Researcher: Which surface of the target does the binder cover?

Modeller: A patch of helices, strands and a connecting loop on a DtxR-family iron-dependent repressor from Eubacteriales. The binder is a nanobody, numbered sequentially along its chain. All structures and changes in binding here are computed, not measured.

Researcher: The target sequence is: MHSNESAEDYLEAILVLGTKLPVVRSVDVSNELGYKKSSVSIAMKNLREKKYITMTDAGYIYLTEEGKKIAESVYERHQFFTNILQELGVSKEIASKDACRIEHVISQESFEAIKNHFKK

The starting nanobody is: QVQLVESGGGVVQAGGSLRLSCAASGSSISDAVMAWYRQAPGNVRRLVAAIGVDEGDTNYEDSVRGRFTISRDNAENTVSLQMNSLKPEDTAIYYCNVRYYDERERKVYESWGQGTQVTVSS

Does the R106T variant gain or lose affinity relative to the start?

Modeller: It is predicted to gain, and becomes the current lead. In CDR3, R106 lies against the target's Q79 and F80, whereas threonine rests on helix residue E76. A shorter side chain may fit this helix more easily.

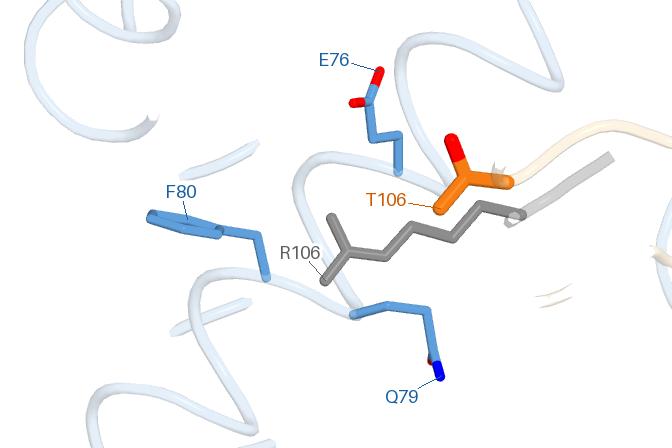
R106T beside target E76, Q79 and F80, with the old side chain gray, the new one orange and target residues blue. Dashes in these pictures mark polar contacts in a single prediction; some don't hold up in repeat predictions, and the text doesn't count them.

Researcher: Briefly, G52K with V53L, and binding?

Modeller: The pair greatly impairs predicted binding. In CDR2, G52 grazes the target's K20, L21 and P22, while V53 forms a backbone-to-backbone hydrogen bond with K20. The new lysine reaches K20 and the T19 backbone, and binder E110 gains a salt bridge to target K68, but L53 loses steady contact. Added bulk probably displaces the loop, though neither substitution can be blamed alone.

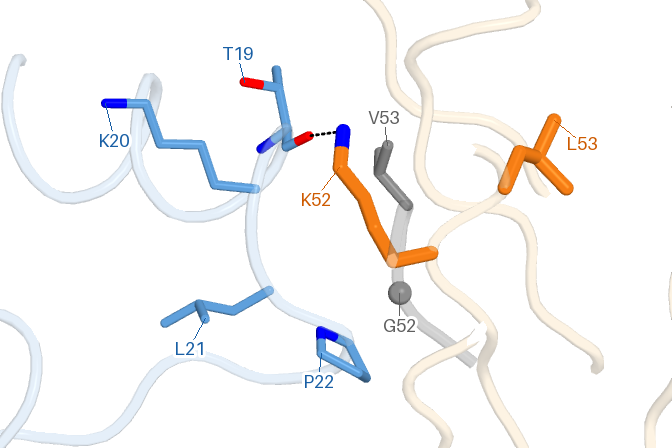
G52K and V53L with target T19, K20, L21 and P22.

Researcher: Is a variant with I51P, G52M, D57E and K107V worth synthesizing for tighter binding?

Modeller: No, it is predicted to bind far worse. In the current lead, I51, G52 and D57 sit by target P22, and K107 by target E72. The variant has no reliable placement, so its contacts cannot explain the loss. Proline or methionine might distort CDR2.

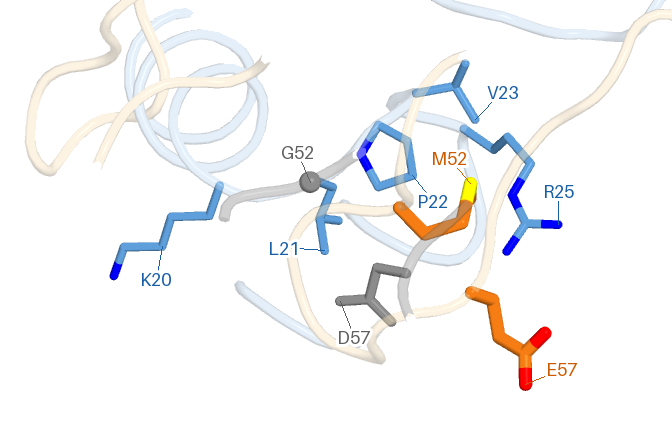
G52M and D57E laid onto the earlier design's pose, with target K20, L21, P22, V23 and R25.

Researcher: Does D57L with T106A gain or lose affinity?

Modeller: Modelled affinity rises, making this the current lead. Position 57 still touches target P22, and 106 still touches E76. Leucine plausibly suits the nonpolar proline ring better than a charged aspartate does, but alanine may also contribute.

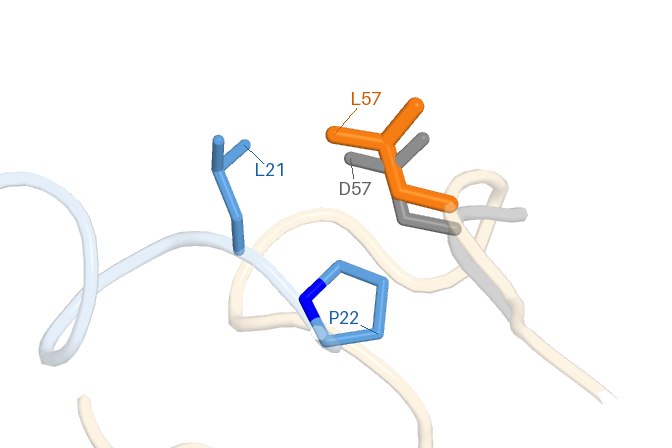
D57L with target L21 and P22.

Researcher: What do D54G, L57I, R99L and Y101F together do to binding?

Modeller: They impair it in the prediction. G54 loses a faint contact with target K20, I57 keeps P22, and F101 keeps T19 and Y75. In CDR3, L99 leans on T19 but cannot make arginine's hydrogen bond to the G18 backbone. That loss may matter, and a new salt bridge from binder K107 to target E72 does not rescue the variant.

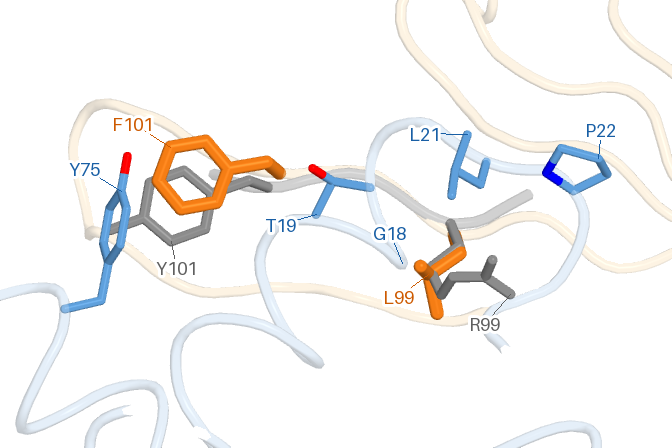
Y101F and R99L with target G18, T19, L21, P22 and Y75.

Researcher: Would E55P with Y100R be worth making?

Modeller: Probably not; predicted binding looks about the same, so the current lead stays. Neither CDR2 position 55 nor CDR3 position 100 holds onto the target before or after, which may explain the tolerance.

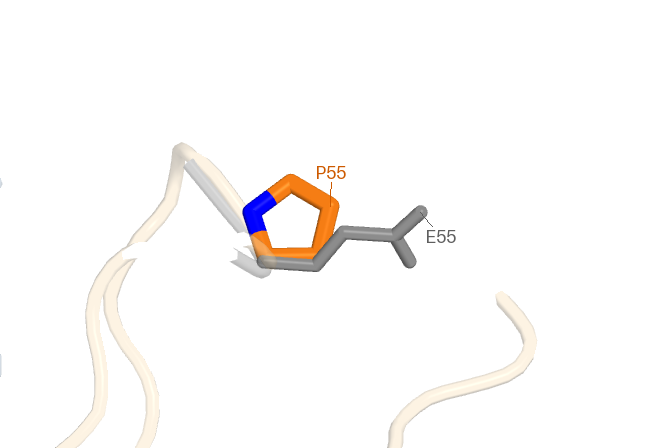
E55P, with no target residue close enough to be drawn.

Researcher: Does G52A alone gain or lose affinity?

Modeller: It loses predicted affinity. Alanine settles against target L21, where glycine only brushes the loop, but the backbone bond between binder V53 and target K20 disappears. Even a methyl group seems enough to disturb that close approach.

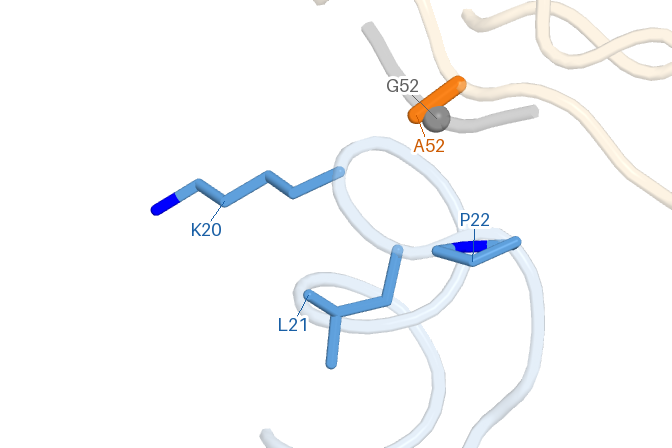
G52A with target K20, L21 and P22.

Researcher: And A50G with G52A?

Modeller: That impairs modelled binding. Position 50 nearly lets go of target P22, which A52 now contacts. The binder's Y37, R99 and V108 gain contacts, while Y101 leaves target T19 and A106 leaves E76. The V53 bond to K20 is again missing, so trimming position 50 apparently does not make up for alanine at 52.

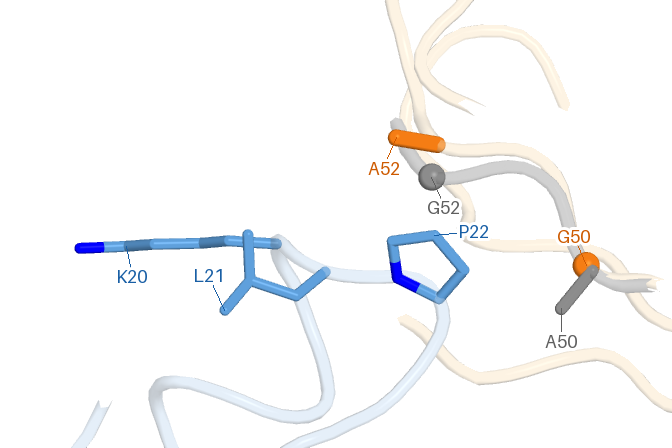
G52A and A50G with target K20, L21 and P22.

Researcher: Is V108K worth synthesizing?

Modeller: No, it is expected to bind far worse. V108 in CDR3 nestles against target L15, with backbone hydrogen bonds to K68 and E72. The lysine variant finds no dependable binding position, perhaps because a long, charged side chain fits this nonpolar contact poorly.

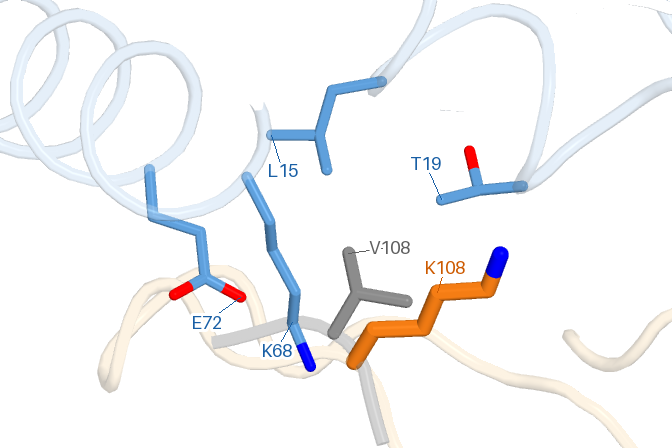
V108K with target L15, T19, K68 and E72.

Researcher: Does combining M34L, Y100R, Y109E and E110D gain or lose affinity?

Modeller: It gains computed affinity and becomes the current lead. Position 34 in CDR1 and positions 109 and 110 in CDR3 have no lasting target contact either way. R100 just grazes target T19, and binder V108 loses its bond to K68. The contacts do not explain the gain, and no single substitution can take credit.

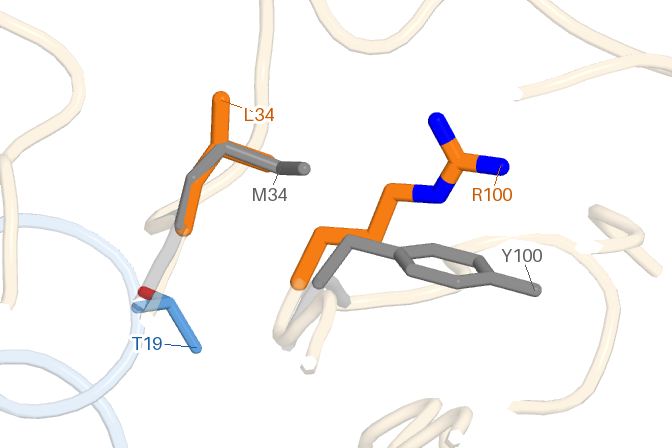
Y100R and M34L with target T19.

Researcher: Briefly, V108N and binding?

Modeller: Predicted binding falls sharply. Valine offers packing on target L15 and a backbone bond to E72; with asparagine, the complex cannot be placed with confidence. Asparagine is near valine's size, so together with the lysine result this suggests a need for nonpolar character.

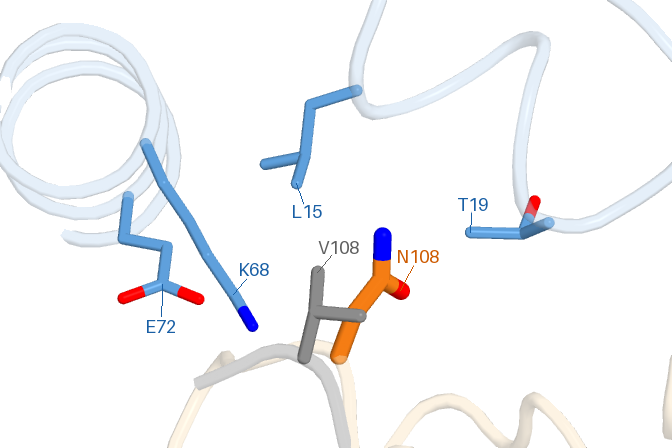
V108N with target L15, T19, K68 and E72.

Researcher: Is A106H worth making for tighter binding?

Modeller: Probably not; modelled binding is essentially unchanged, and alanine stays. Histidine keeps the contact with target E76, while binder Y101 and E103 gain hydrogen bonds to Q79. Such bonds may merely replace ones to water.

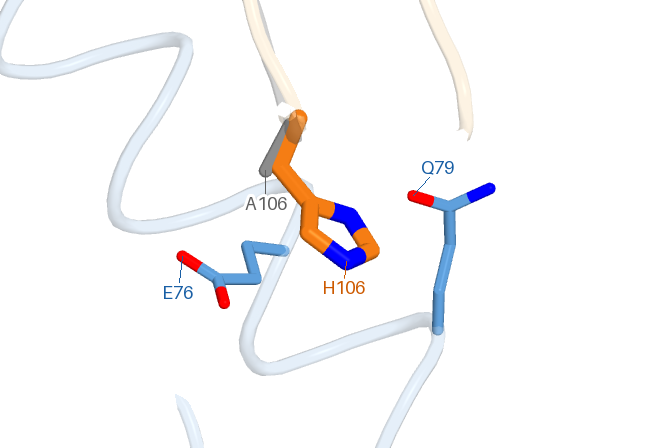
A106H with target E76 and Q79.

Researcher: Does Y101R gain or lose affinity?

Modeller: It is predicted to lose. Tyrosine lies against target L15 and Y75, whereas arginine shifts to T19, which binder V108 now also touches. An aromatic ring probably covers those hydrophobic helix residues better than a flexible, charged chain.

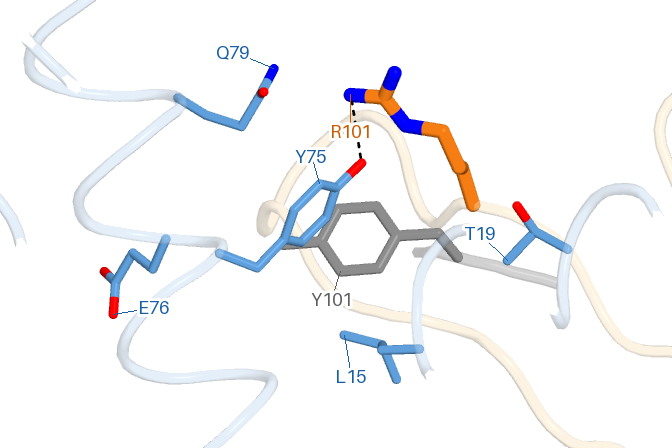
Y101R with target L15, T19, Y75, E76 and Q79.

Researcher: What about T58V with K107Y?

Modeller: They impair predicted binding. Position 58 in CDR2 skims target P22 either way. Tyrosine at 107 scarcely reaches E72, where lysine sits closely, although binder V108 regains its bond to K68. Losing a positive charge beside glutamate is a plausible cause, but it is not isolated.

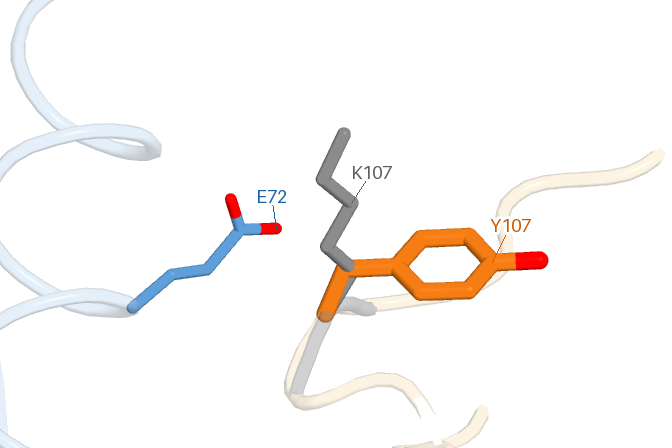
K107Y with target E72.

Researcher: Is I51V with V53Y, N59I and Y101I worth synthesizing?

Modeller: No, predicted binding is far worse. V51 stays marginal at target P22, and Y53 touches K20 without the backbone bond. I59 keeps P22, V23 and Y60 but loses asparagine's hydrogen bond to Y60. I101 trades L15 for T19 while keeping Y75, and binder Y37 loses its bond to target Y62. The lost hydrogen bonds may add up.

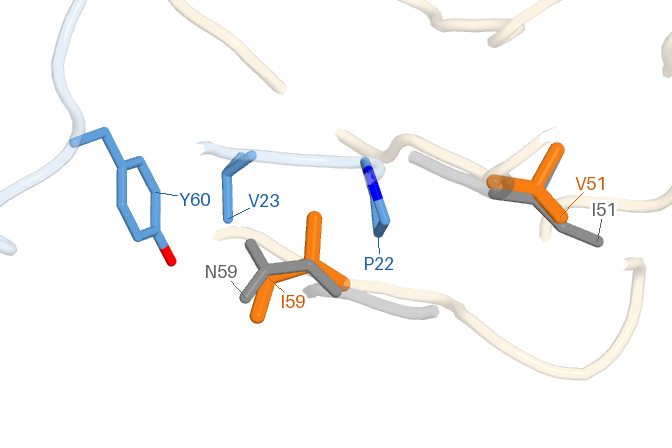
N59I and I51V with target P22, V23 and Y60.

Researcher: Which design is best overall?

Modeller: The one carrying M34L, D57L, Y100R, R106A, Y109E and E110D. It has a confidently modelled interface and is predicted to bind far better than the start.

Its sequence is: QVQLVESGGGVVQAGGSLRLSCAASGSSISDAVLAWYRQAPGNVRRLVAAIGVDEGLTNYEDSVRGRFTISRDNAENTVSLQMNSLKPEDTAIYYCNVRRYDEREAKVEDSWGQGTQVTVSS

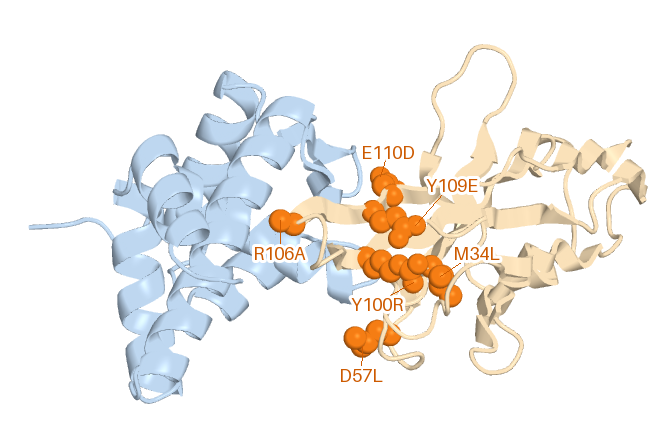
The final complex, with the target pale blue, the binder pale orange and side chains that differ from the start as orange spheres.

Researcher: So what does this target want from a binder?

Modeller: The predictions favor close, mostly nonpolar cover from target T19 to P22, supplied by binder V33, A50 and L57, with glycine at 52 and V53's backbone bonded to K20. Binder R99 donates hydrogen bonds to the G18 and L21 backbones. On the strands, binder N59 and framework L47 meet Y60, and framework Y37 bonds to Y62.

On the helices, they favor aromatic Y101 against target L15 and Y75, compact, nonpolar V108 against L15, and probably positive K107 beside E72. Position 106 accepts alanine or histidine. They disfavor a side chain at 52, arginine at 101 or 106, and polar or charged residues at 108, and extra contacts alone are no promise of tighter predicted binding.